Designing a minibinder against a ferric uptake regulation protein

The target is the ferric uptake regulation protein from Desulfovibrionaceae, a member of a family of bacterial regulators of iron metabolism. Its binding site combines a helical surface, which carries small, aromatic and positively charged side chains, with neighboring strands and loops.

Target sequence: MSFITDIMKTAEQVFIEFLKENNLSMTPQRKIIVETFLETEGHFSAERLCGLVKGKASEIGQATIYRTLKLLVDSGLAESIEVGDGSALYEHSYGHDHHDHLICVHCNRKIEIYDDAIEKRQEEVASELGFKLTRHRMYLFGICPECAGQES

Starting binder, 70 residues: RPGRPLNSRGFNFIFDLLEELAPDFSDDEILATSDRVYNAIVASDNPGQFLGNEELIEAKVREVLREIAQ

Predicted structure:
């Protein structure tokens, strides 16, 4: 049994427990959505996920997909970021390291960043305020070089 | 694709509004009602006007709830 398969089973169990805590259940429709979500790497829109899910089970409604995405975010299994038009990009966070992002507000280009000094400073700030830092995700919004050149 | 009538923000607004206005609804009722609202928006003369317009979305939700209550 592969290590990836074990991670997906653990994520599904985390979600089942989250659903129970909220008086909800893992319906067959939610199971299809969660499996599709965990199989989809990188950042993706809700619309892309809808297309993938409906390709597997065309009867699953829009509301069910969006509701399950919200529940995945609330459970900590997904991260979401609102882009400039009010839509959101999603990424599953189970089994992945957290990392910081730089987002262009004009074209929605996303660059993953890692910097040792930023990492250490985040830990220091949390410690100075008495927090035990367990995870972090930081989003920086700006204008990418291509978009800034077009404005000139 | 023609003007998208709802996005993640729009659906989440509908869910939160239904939890407030219809606290007795089960999750299945919230989902069915949300899909009914979405379908009504798609069938309207100008679906794109709903995108980012919480006042119009709320009015549609209340209209659908009134229909269900009949």
């Amino acid at each position: 049994m592969s290590f990836i398969t074990d991670i997906m089973k653990t994520a599904e169990q985390v979600f089942i427990e989250f659903l129970k805590e909220n008086n909800l259940s893992m319906t067959p429709q939610r199971k299809i959505i969660v499996e599709t979500f965990l199989e989809t790497e990188g950042h993706f829109s809700a619309e892309r996920l809808c297309g993938l899910v409906k390709g597997k089970a065309s009867e699953i409604g829009q509301a069910t997909i969006y509701r399950t995405l919200k529940l995945l975010v609330d459970s900590g299994l997904a991260e979401s970021i609102e882009v400039g038009d009010g839509s959101a990009l999603y990424e599953h966070s189970y089994g992945h390291d957290h990392h910081d992002h730089l987002i262009c507000v004009h074209c929605n280009r996303k660059i993953e960043i890692y910097d040792d000094a930023i990492e250490k400073r985040q830990e220091e700030v949390a410690s100075e305020l008495g927090f035990k830092l367990t995870r972090h995700r930081m989003y920086l919004f700006g204008i990418c070089p291509e978009c800034a050149g077009q404005e000139s | 694709r023609p003007g998208r009538p709802l996005n993640s923000r729009g659906f989440n607004f509908i869910f939160d509004l239904l939890e407030e206005l219809a606290p007795d609804f089960s999750d299945d009722e919230i989902l069915a009602t949300s899909d009914r609202v979405y379908n009504a928006i798609v069938a309207s003369d100008n679906p794109g006007q709903f995108l980012g317009n919480e006042e119009l979305i709320e009015a549609k939700v209340r209209e659908v709830l009134r229909e269900i209550a009949q």

At the start, F11 and F15 in the binder's first helix lie against the target helix bearing Q62, A63, Y66 and R67. The binder's second helix adds D27, L31, D35 and Y38, while its N7, S8 and R9 meet the region around target G86. All structures and outcomes here are computed predictions, untested by experiment.

What happens when the starting binder takes the substitutions F15→L and L56→I? Predicted binding is much weaker. Binder F15 rests against target A63, Y66 and R67, whereas L56, in the third helix, has no lasting contact. The variant cannot be placed reliably on the target. Leucine may cover too little of the surface beneath the ring, though an effect of I56 on the fold is also possible.

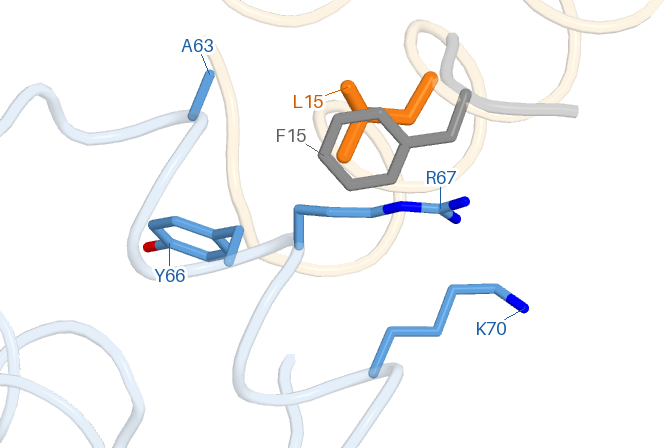
F15→L beside target A63, Y66, R67 and K70, with the old side chain gray, the new one orange and target residues blue. Throughout, dashed lines are the polar contacts of just the one model drawn; some don't hold up in repeat predictions, and the text doesn't count them.

How does a larger ring, F15→W, fare alongside D35→R? This design is also predicted to bind much more weakly, and its position is uncertain. Binder D35 originally hydrogen-bonds to the backbone of target A63. Arginine is longer and oppositely charged, so it probably cannot fill that role, and tryptophan may add a cost of its own.

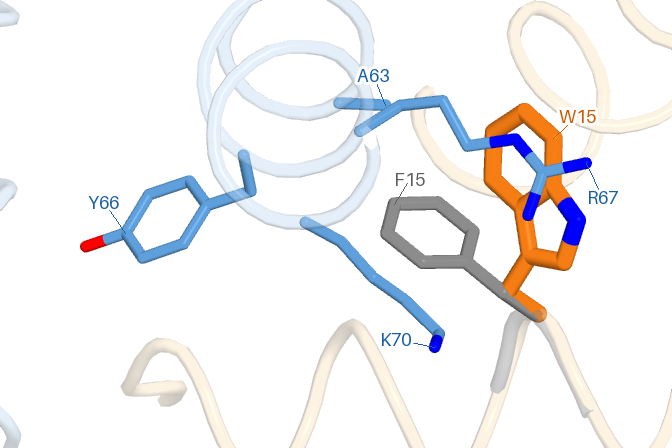
F15→W, overlaid on the earlier design's pose, with target A63, Y66, R67 and K70.

What follows from I14→L in the first helix and L31→D in the second? Predicted binding becomes much stronger, and this design is the new running best. Position 14 has no steady partner before or after. Binder L31 lay against target A63 and R67; D31 stays against R67 and forms salt bridges with it and target R30. Pairing an acid with these arginines is the likeliest source of the gain, although the substitutions are not tested apart. Binder D27 also gains a backbone hydrogen bond with target R67, and binder I30 and D35 settle against target R67 and G61, respectively. The binder gives up its E19 salt bridge to target R67 and its S8 contact with target Y66.

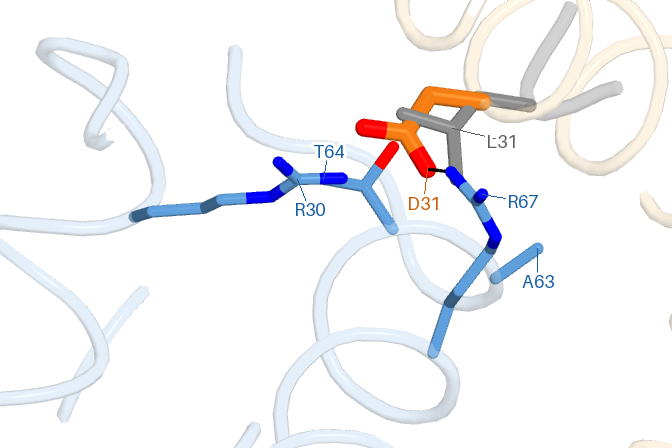
L31→D among target R30, A63, T64 and R67.

With L14 and D31 carried forward, what do L6→F and F11→K do? They make predicted binding much weaker, leaving no dependable model of the complex. Binder L6, in a loop, only grazes target Y66, but F11 sits against target Q62, A63 and Y66. Trading that broad nonpolar ring for a flexible, charged chain plausibly does most of the harm.

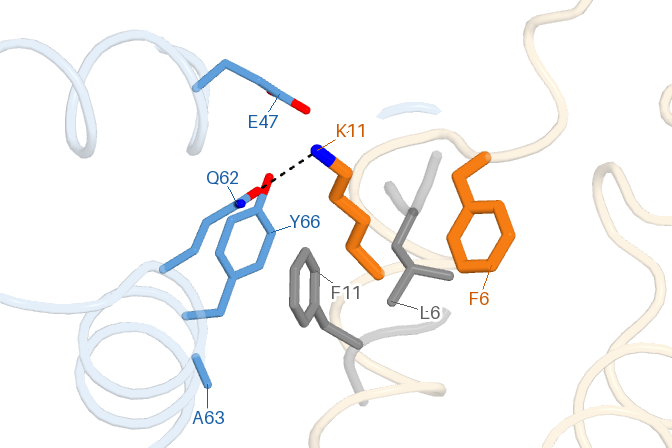
F11→K and L6→F near target E47, Q62, A63 and Y66.

What if R4→M is combined with F15→Y? Predicted binding is weaker than for the running best. Binder loop residue 4 shifts from target E47 to Y66. Binder Y15 keeps the ring against target Y66 and R67 and hydrogen-bonds to the backbone of A63 and R67, but no longer packs against A63. The new bonds may not repay the cost of taking a hydroxyl out of water, though M4 could share the blame.

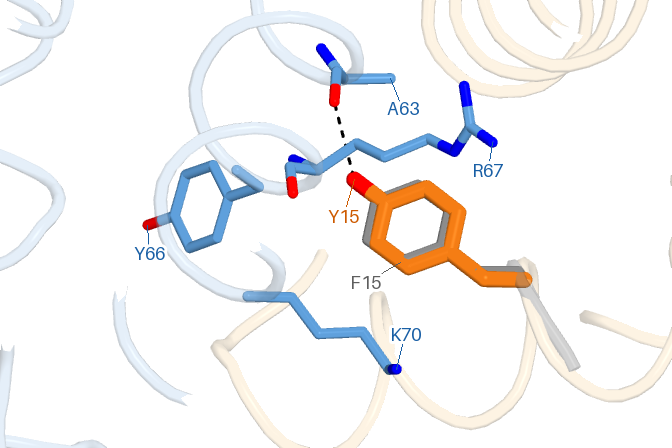
F15→Y with target A63, Y66, R67 and K70.

How does the binder respond to N7→Y and D35→Y? Its predicted binding is far weaker, with no clear placement on the target. In the running best, binder loop residue N7 hydrogen-bonds to the backbone of target D85 and lies along G86 and S87. Binder D35 hydrogen-bonds to the backbone of target Q62, A63 and T64, and to the T64 side chain. This resembles a carboxylate capping the exposed amides at the start of a helix, which a bulky tyrosine is unlikely to reproduce.

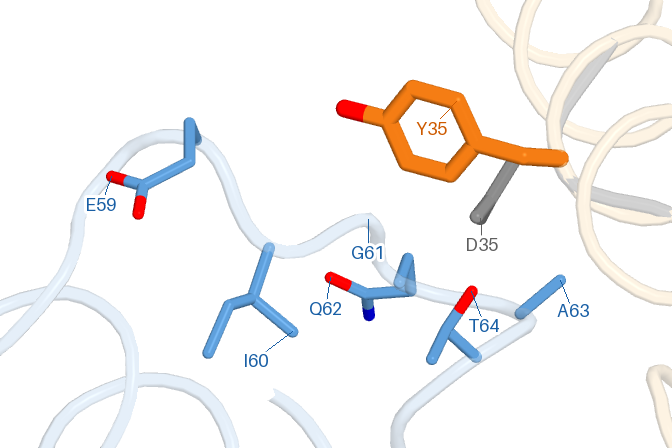
D35→Y, overlaid on the earlier design's pose, beside target E59 through T64.

What comes of pairing F15→W with Y38→T? Binding is predicted to be weaker. Binder W15 touches target A63 and R67 but loses Y66, and the short T38 gives up the contact with target Q62. Binder D27 also lets go of target L24 and R67. New contacts appear, including a salt bridge from binder D16 to target R67, but apparently do not compensate.

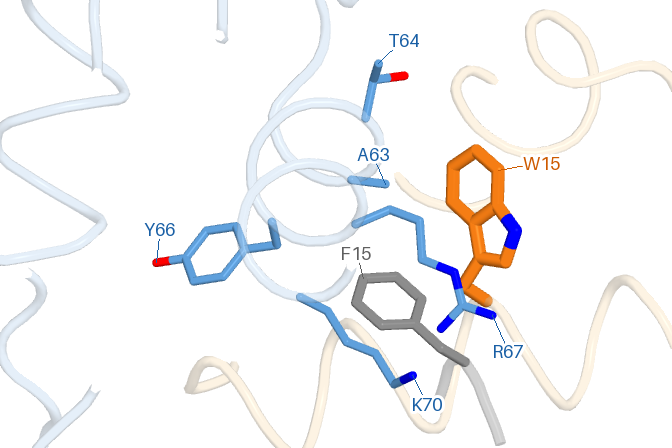
F15→W near target A63, T64, Y66, R67 and K70.

What is the effect of S8→R and R9→N at the start of the first helix? The result is much weaker predicted binding. Binder S8 and R9 both make backbone hydrogen bonds with target G86, while S8 bonds to target Y90 and R9 pairs with target E82. In their place, R8 forms a salt bridge with target E47 and N9 bonds to the backbone of target D85. Binder E19 regains target R67, but D31 loses target R30. The original polar network seems to fit better than its replacement.

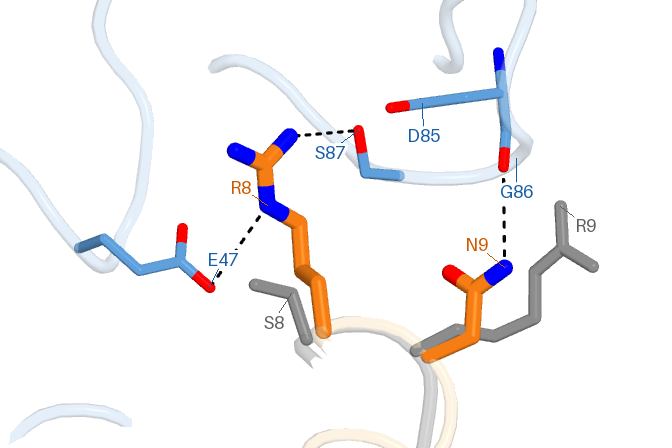
S8→R and R9→N, with the old binder overlaid on the new pose, near target E47, D85, G86 and S87.

Where do R4→Y and I41→M lead? They give stronger predicted binding, and both are kept in the new running best. Binder R4 touched target E47, yet Y4 has no persistent contact, and neither does the old or new residue at position 41 in the second helix. The contacts do not explain this gain.

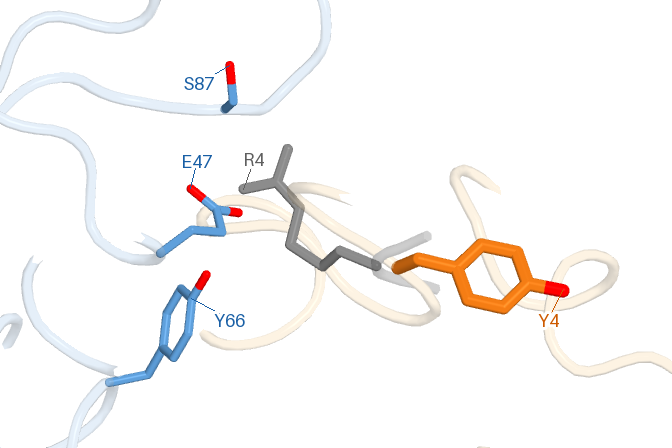
R4→Y with target E47, Y66 and S87.

On that background, what do D28→L and L51→A change? Predicted binding is about the same, so the running best stands. Binder residue 28 only brushes target T27 as either aspartate or leucine, and loop residue 51 has no stable partner. Both seem peripheral, and the loss of the backbone bond between binder S8 and target G86 carries no evident net cost.

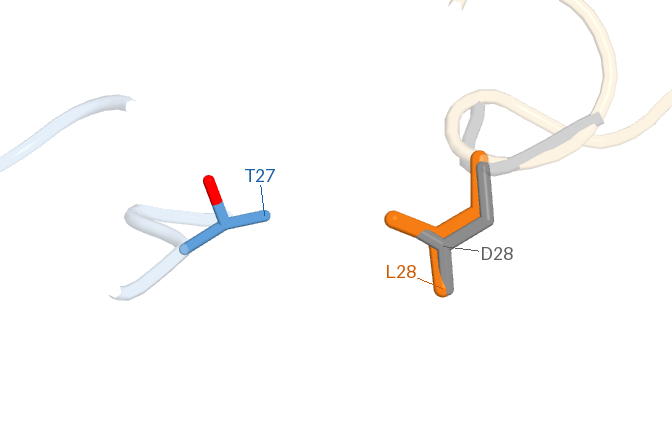
D28→L beside target T27.

How does a design with N7→Y and D27→L compare? It is much weaker in predicted binding. Binder Y7 touches target E47 and S87 but lacks the bond to the D85 backbone. Binder L27 lies against target L24 and R67, without the aspartate's salt bridges to R30 and R67. Binder I30 also loses target R67, and D35 loses its bond to the target T64 backbone. Nonpolar contact appears to be a poor exchange for these polar links.

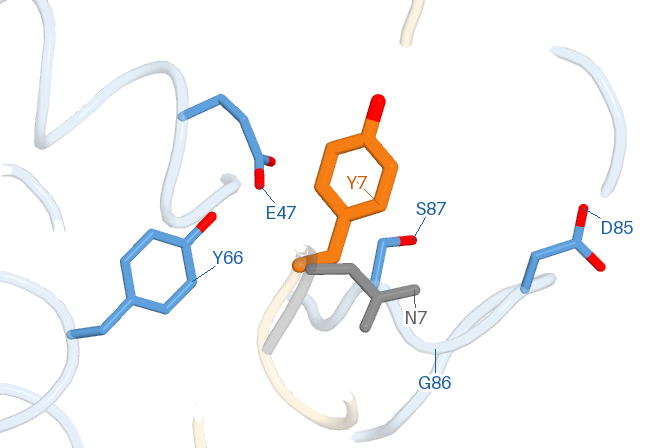
N7→Y among target E47, Y66, D85, G86 and S87.

What about F15→K together with D28→E? Predicted binding turns much weaker. Binder F15 rests on target Y66 and R67 in the running best, while K15 retains only R67, bringing like charges together. Binder E28 skims target T27 just as D28 does, which points to the lysine as the more likely cause.

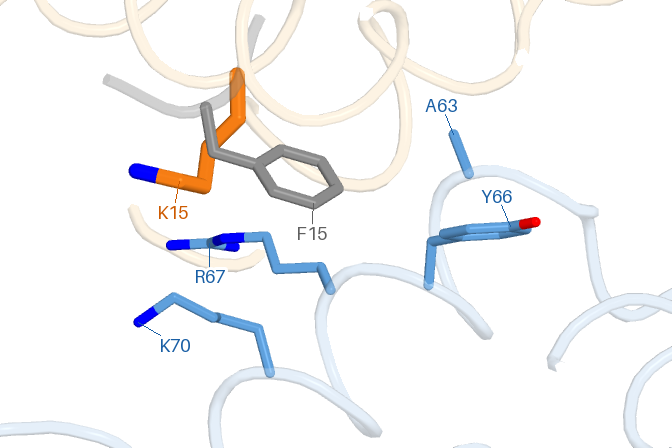
F15→K beside target A63, Y66, R67 and K70.

How do N12→Q and D35→T turn out? The modelled binding is far weaker, and no trustworthy arrangement emerges. Binder N12, in the first helix, hardly reaches target K70, so suspicion falls on position 35. Threonine can form hydrogen bonds, but it is branched and uncharged, and probably suits the target backbone at Q62 to T64 less well.

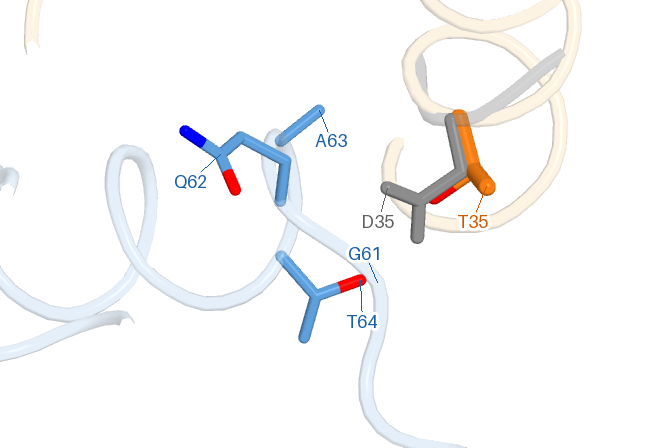
D35→T, overlaid on the earlier design's pose, with target G61, Q62, A63 and T64.

What does D35→S do in the company of N7→I? Predicted binding is again much weaker, with the binder's placement unresolved. Isoleucine has no polar side chain to offer target D85, and serine lacks aspartate's reach and charge. Large and small replacements for binder D35 have fared alike, suggesting a need for the carboxylate, although each comes with another substitution.

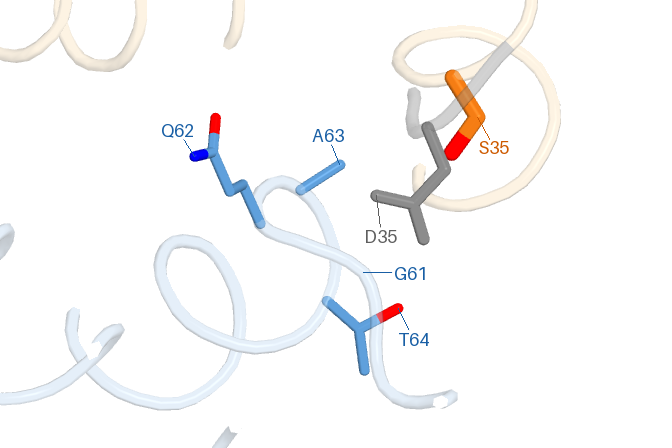
D35→S near target G61, Q62, A63 and T64.

What happens when F15→W is joined by D28→H? The pair yields weaker predicted binding. Binder W15 keeps target Y66 and R67 and extends to K70, while H28 loses the faint contact with target T27. The wider reach brings no net benefit, and the contacts alone do not show why.

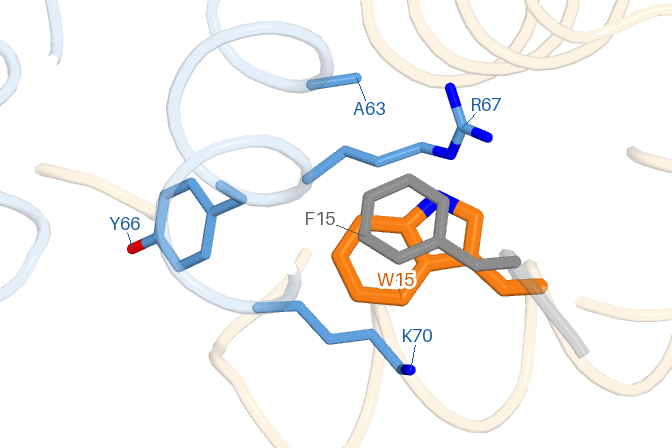
F15→W with target A63, Y66, R67 and K70.

How do G3→R and F11→V affect the design? Binding is expected to be much weaker, and the complex has no reliable geometry. Binder G3 is a loop residue with no regular target contact. Valine keeps position 11 nonpolar but is probably too small to span target Q62, A63 and Y66. Taken with the lysine result, this suggests that the ring matters.

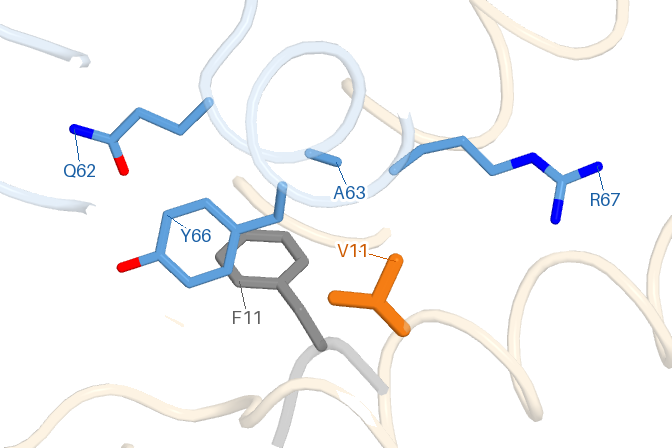
F11→V among target Q62, A63, Y66 and R67.

What results from N7→D and F15→M? Much weaker predicted binding follows, without a convincing placement on the target. Binder D7 would put a negative charge near target D85, and methionine would replace the flat ring against target Y66 and R67 with a flexible chain. Either could account for the loss.

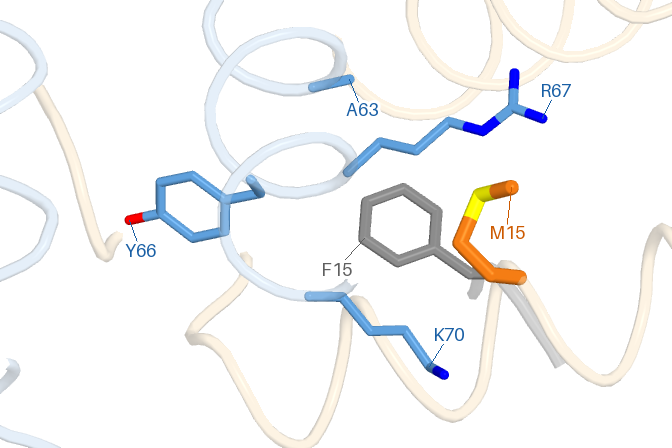
F15→M beside target A63, Y66, R67 and K70.

The best design overall carries R4→Y, I14→L, L31→D and I41→M, and its predicted binding is much stronger than that of the starting binder, with a confidently modelled interface.

Final sequence: RPGYPLNSRGFNFLFDLLEELAPDFSDDEIDATSDRVYNAMVASDNPGQFLGNEELIEAKVREVLREIAQ

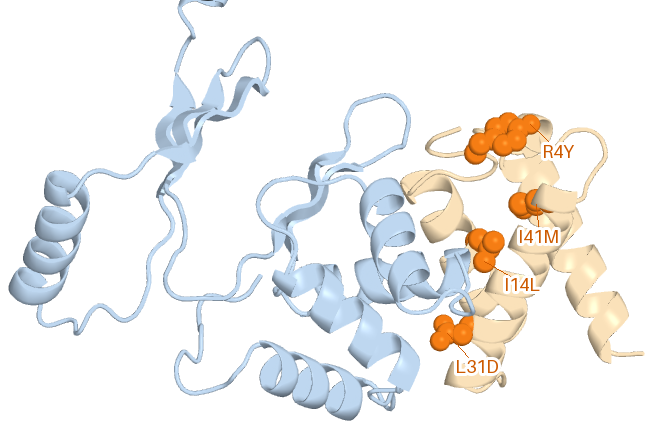
The whole final complex, with the target pale blue, the binder pale orange and the side chains that differ from the start as orange spheres.

The predictions favor a binder with an acidic face on its second helix. Binder D27 and D31 pair with target R30 and R67, D35 bonds to the target backbone from Q62 to T64, and I30 and Y38 add packing against target R67 and Q62. On the first helix, they favor phenylalanine at 11 and 15 to cover the surface around target Y66. Binder N7, S8 and R9 supply polar links to the target's D85 to S87 loop, Y90 and E82. Binder Y4, L14 and M41 accompany the gains without a clear interface role.

Because the substitutions come in pairs, each preference is an inference. With that limit, the predictions argue against removing the acids at binder positions 27 and 35, placing lysine or an aliphatic side chain at 11 or 15, enlarging the ring at 15, or disturbing the polar residues at 7 to 9.